The antibody Fv covers a mostly polar patch of loops, strands and helices on an NlpC/P60 domain-containing protein from Aeromonas. Arginines are prominent on this surface, interspersed with hydrophobic side chains. All structures and shifts in binding described here come from computation, and none has been checked by experiment.

Target sequence: MVNCDDLIGTRFEYGGRTPGVALDCYGLLMELYRRAYGISLPDYSSPTSAAEISALMRGQLHLWRPVEDVEPGVVLFMRLGRFTHVAMYLGDDEFIHTSEVTGGVCRERLSNWINRIEGLYRYAAQNPTDHPVCDHQEPSGP

Starting Fv: VH: QITLKESGPTLVKPTQTLTLTCTFSGFSVNTVGLEGSWIRQPPGKALEWLALIDYEDEKANNPSLKSRLTVTKDTSKNQVVLTMTNMDPVDTATYYCARTTNEDAFDYWGQGTLVTVSS VL: DIQMTQSPSSLSTSVGDRVTITCRASQGSNNGYAWYQQKPGKAPKLLIYEVNTLQSGVASRFSGSGSGTDFTFTISSLQPEDVATYFCQQLLNNTFTFGQGTKLEIK

This is the structural model for those sequences.
Amino acid sequence: MVNCDDLIGTRFEYGGRTPGVALDCYGLLMELYRRAYGISLPDYSSPTSAAEISALMRGQLHLWRPVEDVEPGVVLFMRLGRFTHVAMYLGDDEFIHTSEVTGGVCRERLSNWINRIEGLYRYAAQNPTDHPVCDHQEPSGP
Amino acid sequence: QITLKESGPTLVKPTQTLTLTCTFSGFSVNTVGLEGSWIRQPPGKALEWLALIDYEDEKANNPSLKSRLTVTKDTSKNQVVLTMTNMDPVDTATYYCARTTNEDAFDYWGQGTLVTVSS
Amino acid sequence: DIQMTQSPSSLSTSVGDRVTITCRASQGSNNGYAWYQQKPGKAPKLLIYEVNTLQSGVASRFSGSGSGTDFTFTISSLQPEDVATYFCQQLLNNTFTFGQGTKLEIK
């Protein structure tokens, strides 16, 4: 299963794409999709601000399929101030994200952010039944 | 203690340009997530948001007024400045500066300054 | 353009009464809604943000609720110091829009 714990504390940087070095919110999502689904999300020009990230996310929304249920691995499109922000739900009322405000990758309680949710999505090329669990620990042994 | 204070002229003539300054105390204009806004209220009427500038120098303007508005930030003085061109008597109002953080609401306001536009 | 319509425009009621003010937006935002109190000659004071979150230092008799385009502000038991004008506010499409206000009086 996908392990996200090593991502916690990765520094926030606009245009960051390197786990353990720096990630922005989309860069984190790209890494999570690679780990969880083996999918390489499209990489775009290096944004330098929240406004640029928001424009990128809204410009590619057509590549994302809306879903109705909050399940592990669902992408949360959220409003952070005036801007679009993205995160991934982990289950058990937790999601993972990064922003300039948090300074790095962290987990938050979804119930504390419910009023910021703009939509629930999965990538359109994704298998509808895929349900990754980032905090799942695999049993030992072959 | 967090405070905001508006300063500038209280009387302008029609067609003149109004310049108002908001001085922030107790926090920096470059605080991450911060947005400084200007809002006006004609006597006895509703509030009208005018413009903002944020900690990254990104701007937004009320679409109905955007050709008349310029907002800037002076980090060295901890100030946000509004410039509004071609003033008219209908622009007579109390002008407030206010701030938001990432909560989409104006949590601190200045006391306001009444600007009268008349001959 | 985005329109915010408050109702009623004015309200006169008694100390201890429950007060309800509604705000209807022409377009919905998920959570960019706030409520302000303004006393004569003073700047507005934030009471509630993100639909239903009480601002720090604000009395618990104030509350907010709603979804979509219809939002409600409630004072559970009106106090004399609550005489003021109340405004709703929406953030949508990089624009802040205020309702026209509700003047609240006692008696």

HC and LC mark the binder's heavy and light chains, and numbering runs sequentially along each chain.

## Trial 1: LC Asn30 to Gly

Mutating LC Asn30 to Gly in CDR-L1 is expected to hurt. The asparagine hydrogen-bonds to the backbone of target Ile117, and glycine has no side chain to do so. That loss is a plausible cause, though the variant cannot be placed reliably on the target. The starting design remains the running best.

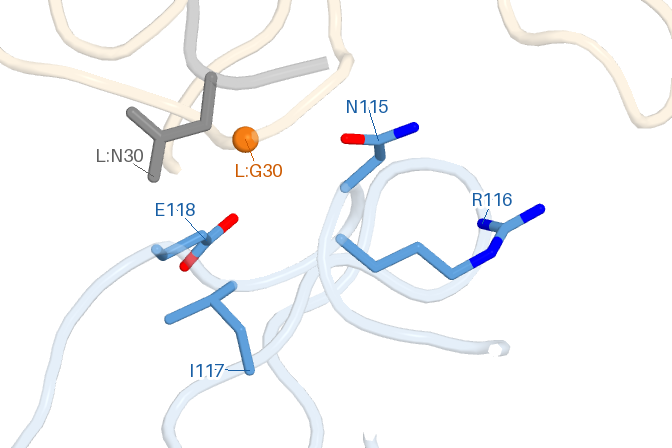
LC Asn30 to Gly near target Asn115, Arg116, Ile117 and Glu118, with the old side chain in gray, the new residue in orange and the target in blue. Only one of the repeated predictions is pictured each time, with dashes for its possible hydrogen bonds; the text follows the consensus of the predictions, so the two can differ.

## Trial 2: LC Glu50 to Ala

Predicted binding is weaker with LC Glu50 to Ala, so the glutamate stays. This CDR-L2 residue lies against target Arg116 and forms a salt bridge with it, while its backbone hydrogen-bonds to target Asn115. The variant's binding mode is uncertain, but losing an acid beside an arginine probably matters.

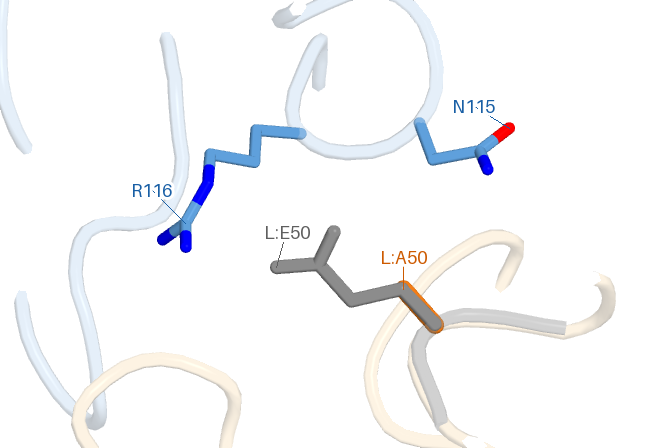
LC Glu50 to Ala, overlaid on the earlier design's pose, with target Asn115 and Arg116.

## Trial 3: HC Leu52 to Phe

HC Leu52 to Phe, in CDR-H2, weakens predicted binding and is dropped. The leucine rests against target Arg82, which HC Glu35, HC Asp54, LC Leu91 and LC Asn94 also surround. A rigid ring may crowd this cluster, although there is no dependable model of the complex to show it.

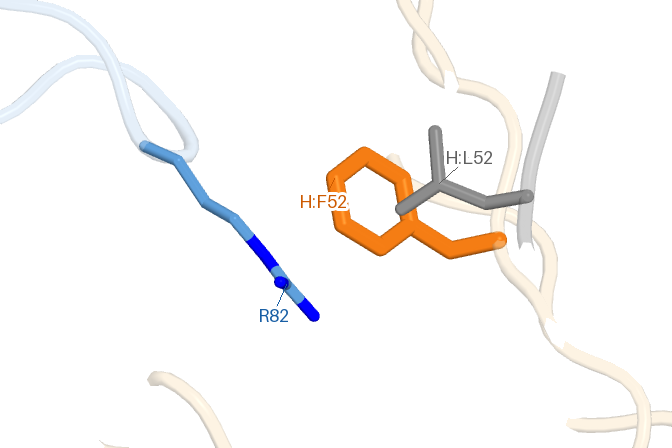
HC Leu52 to Phe beside target Arg82.

## Trial 4: HC Glu56 to Thr

Changing HC Glu56 to Thr leaves predicted binding about the same. The CDR-H2 glutamate hydrogen-bonds to target Tyr14 and the backbone of target Ala50, and leans on target Tyr14 and Ser49, but it also sits near the like charge of target Glu100. Threonine only grazes that acid, and LC Asn31 loses its packing against target Arg116. Relief of repulsion may offset the lost contacts. The running best keeps glutamate.

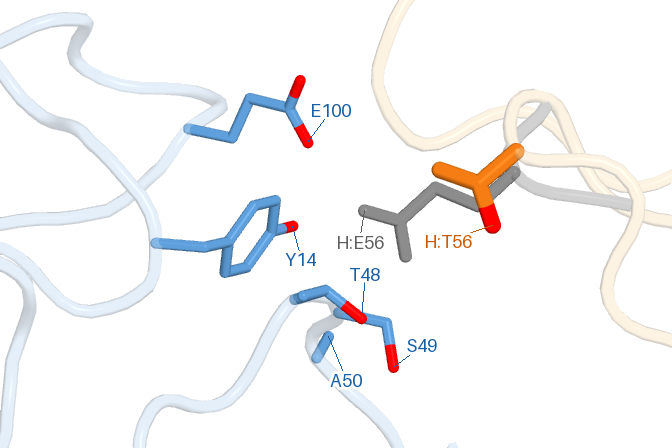
HC Glu56 to Thr among target Tyr14, Thr48, Ser49, Ala50 and Glu100.

## Trial 5: LC Asn31 to Asp

LC Asn31 to Asp is expected to hurt and is not carried forward. From CDR-L1, the asparagine hydrogen-bonds to target Arg79 and the backbone of target Asn115, and packs against target Asn115 and Arg116. Aspartate has nearly the same shape, but its side chain cannot donate a hydrogen bond, which may outweigh any attraction to the arginines. With no trustworthy pose for the variant, this remains conjecture.

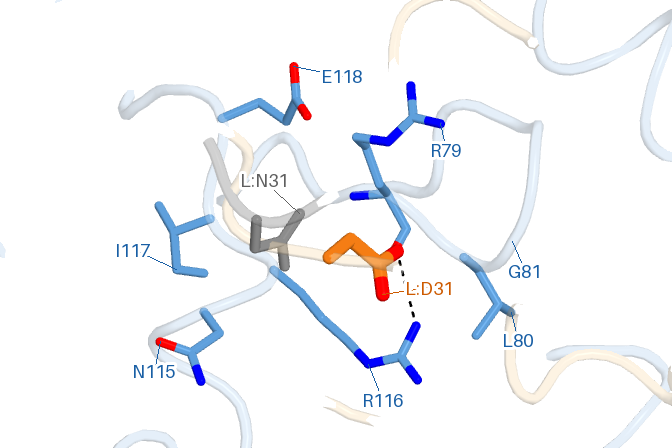
LC Asn31 to Asp with nearby target residues, including Arg79, Asn115 and Arg116.

## Trial 6: LC Gly32 to Ala

With LC Gly32 to Ala, predicted binding is much stronger, and this becomes the running best. Glycine scarcely reaches target Arg79, whereas alanine packs against it. Elsewhere, HC Glu103 gains a salt bridge to target Arg116, while LC Asn31 gives up its backbone hydrogen bond to target Arg79, its bond to the backbone of target Asn115 and its packing against target Arg116. The added methyl probably fills a small gap and may also steady CDR-L1.

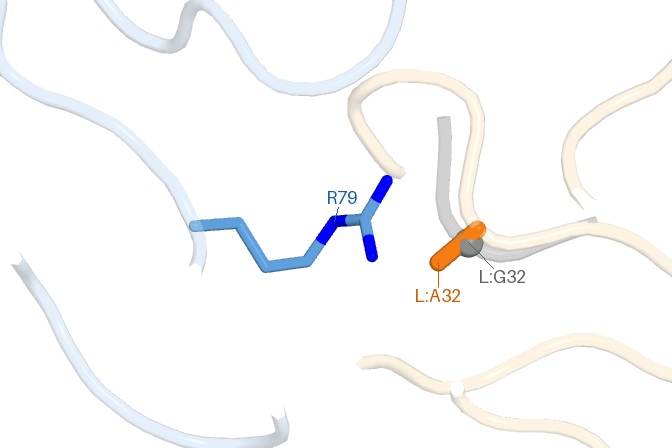
LC Gly32 to Ala beside target Arg79.

## Trial 7: HC Val32 to Asn

HC Val32 to Asn gives weaker predicted binding than the running best, so valine is retained. In CDR-H1, it sits against target Glu100 and Val101, both of which asparagine only brushes. A branched hydrophobic side chain seems to suit the target's valine better than an amide, which is costly to strip of water.

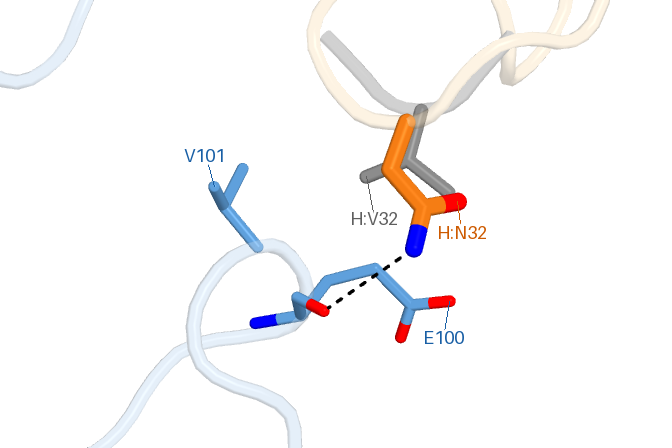
HC Val32 to Asn facing target Glu100 and Val101.

## Trial 8: HC Asn102 to Leu

The CDR-H3 mutation HC Asn102 to Leu is expected to help, and it joins the running best. Leucine preserves the packing against target Leu80 and the hydrogen bond from its own backbone to target Arg116, and it also reaches target Val101. LC Glu50 picks up a salt bridge to target Arg79. The gain likely comes from one nonpolar side chain spanning neighboring hydrophobic residues.

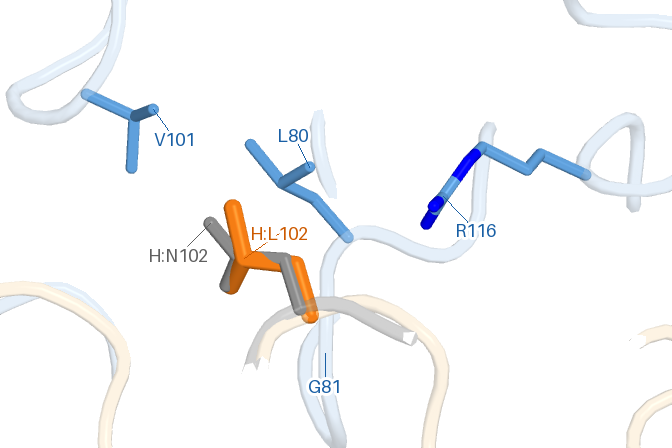
HC Asn102 to Leu with target Leu80, Gly81, Val101 and Arg116.

## Trial 9: HC Glu58 to Asp

Shortening HC Glu58 to Asp strengthens predicted binding, and the mutation is kept. The CDR-H2 glutamate merely rests on target Ala51. Aspartate instead forms a salt bridge with target Arg82 and packs against target Phe83. Since the charge is unchanged, the benefit presumably lies in where the carboxylate is held.

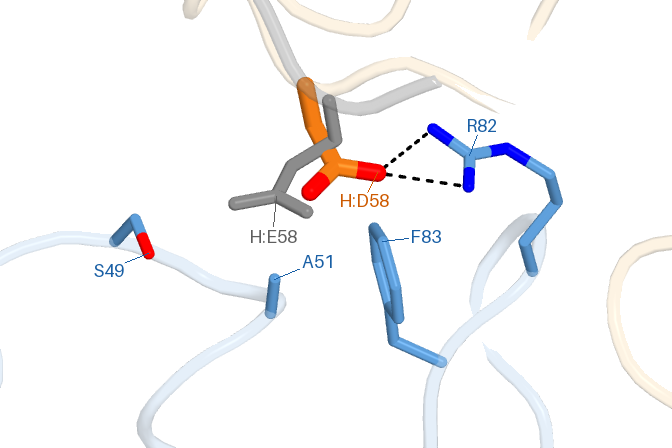
HC Glu58 to Asp among target Ser49, Ala51, Arg82 and Phe83.

## Trial 10: LC Thr53 to Asn

LC Thr53 to Asn makes no clear difference to predicted binding. The CDR-L2 threonine has no persistent contact with the target, and asparagine just skims target Asn115, apparently too lightly to matter. Threonine stays.

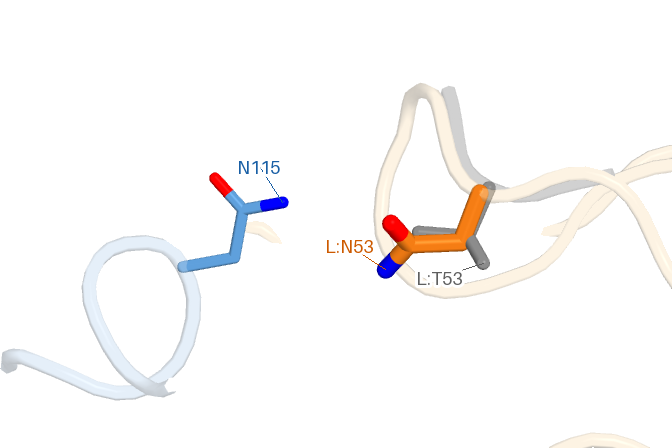
LC Thr53 to Asn near target Asn115.

## Trial 11: LC Tyr33 to Leu

Predicted binding holds roughly level with LC Tyr33 to Leu, which is not adopted. Neither residue steadily contacts the target from this CDR-L1 position. Elsewhere, LC Asn30 loses the hydrogen bond and packing it now has with target Glu118, and LC Glu50 loses its salt bridge to target Arg116. The contacts do not explain why these losses are tolerated.

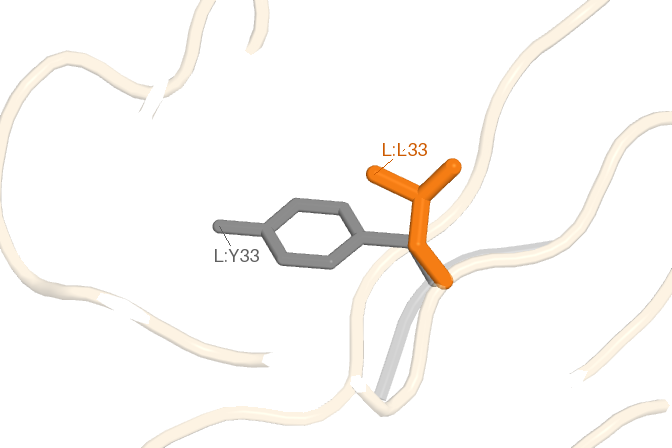
LC Tyr33 to Leu, with no target residue close enough to draw.

## Trial 12: LC Asn30 to Ser

LC Asn30 to Ser is expected to be about neutral. In the running best, the asparagine hydrogen-bonds to target Arg79 through its own backbone, and both bonds to and packs against target Glu118. Serine hydrogen-bonds to the same partners and keeps the packing. Taken with the glycine result, this suggests that a small polar side chain is enough. Asparagine remains in place.

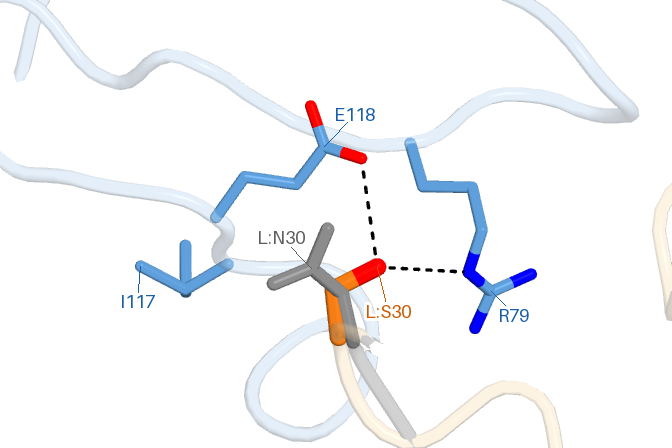
LC Asn30 to Ser with target Arg79, Ile117 and Glu118.

## Trial 13: LC Ala32 to Gly

Reverting LC Ala32 to Gly weakens predicted binding, so alanine stays. Packing against target Arg79 dwindles to a glancing touch, and LC Asn30 loses its hydrogen bond to target Glu118. This supports the idea that the methyl both meets the target and helps position the loop.

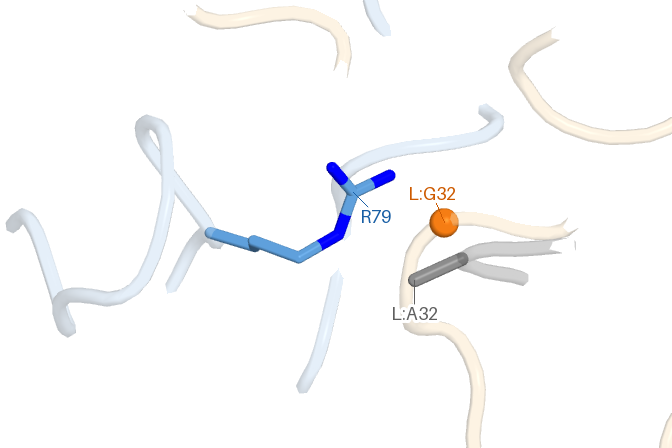
LC Ala32 to Gly beside target Arg79.

## Trial 14: HC Leu52 to Tyr

HC Leu52 to Tyr is expected to hurt severely and is discarded. Tyrosine lies against target Arg82 as leucine does, but HC Glu56 loses its packing against target Tyr14, and LC Asn30 loses its hydrogen bond and packing with target Glu118. Losses in both chains suggest that the ring shifts how the Fv sits, a problem of bulk that would also fit the phenylalanine result.

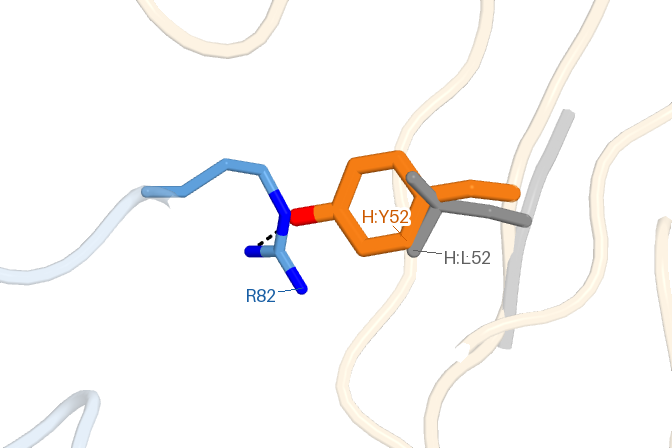
HC Leu52 to Tyr beside target Arg82.

## What the target wants

The best design overall combines LC Gly32 to Ala, HC Asn102 to Leu and HC Glu58 to Asp. Its predicted binding is much stronger than that of the start, and its interface is modelled with confidence.

Final Fv: VH: QITLKESGPTLVKPTQTLTLTCTFSGFSVNTVGLEGSWIRQPPGKALEWLALIDYEDDKANNPSLKSRLTVTKDTSKNQVVLTMTNMDPVDTATYYCARTTLEDAFDYWGQGTLVTVSS VL: DIQMTQSPSSLSTSVGDRVTITCRASQGSNNAYAWYQQKPGKAPKLLIYEVNTLQSGVASRFSGSGSGTDFTFTISSLQPEDVATYFCQQLLNNTFTFGQGTKLEIK

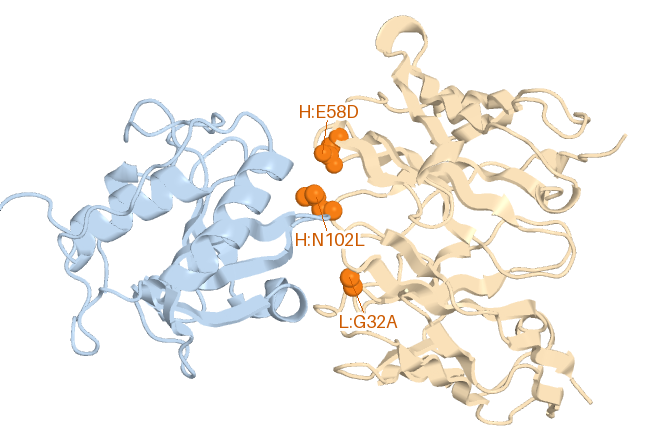
The whole final complex, with the target in pale blue, the binder in pale orange and the side chains that differ from the start as orange spheres.

The predictions favor meeting the target's arginines with both acids and compact packing. Target Arg82 pairs with HC Glu35, Asp54 and Asp58, flanked by HC Leu52 and LC Leu91, and the shorter acid is preferred at HC position 58. Target Arg79 takes a salt bridge from HC Asp104 and packing from LC Ala32, while target Arg116 pairs with LC Glu50.

They also favor aliphatic side chains at HC positions 32 and 102, over target Val101 and Leu80, and a small hydrogen-bonding residue such as Asn or Ser at LC position 30. HC Tyr55 hydrogen-bonds to target Tyr14 and Glu100, though no trial tests its contribution. The mutations tried at HC position 56 and LC positions 33 and 53 change little.

The choices predicted to hurt are Phe or Tyr at HC position 52, Asn at HC position 32, Gly at LC position 30 or 32, Asp at LC position 31, and Ala in place of the acid at LC position 50.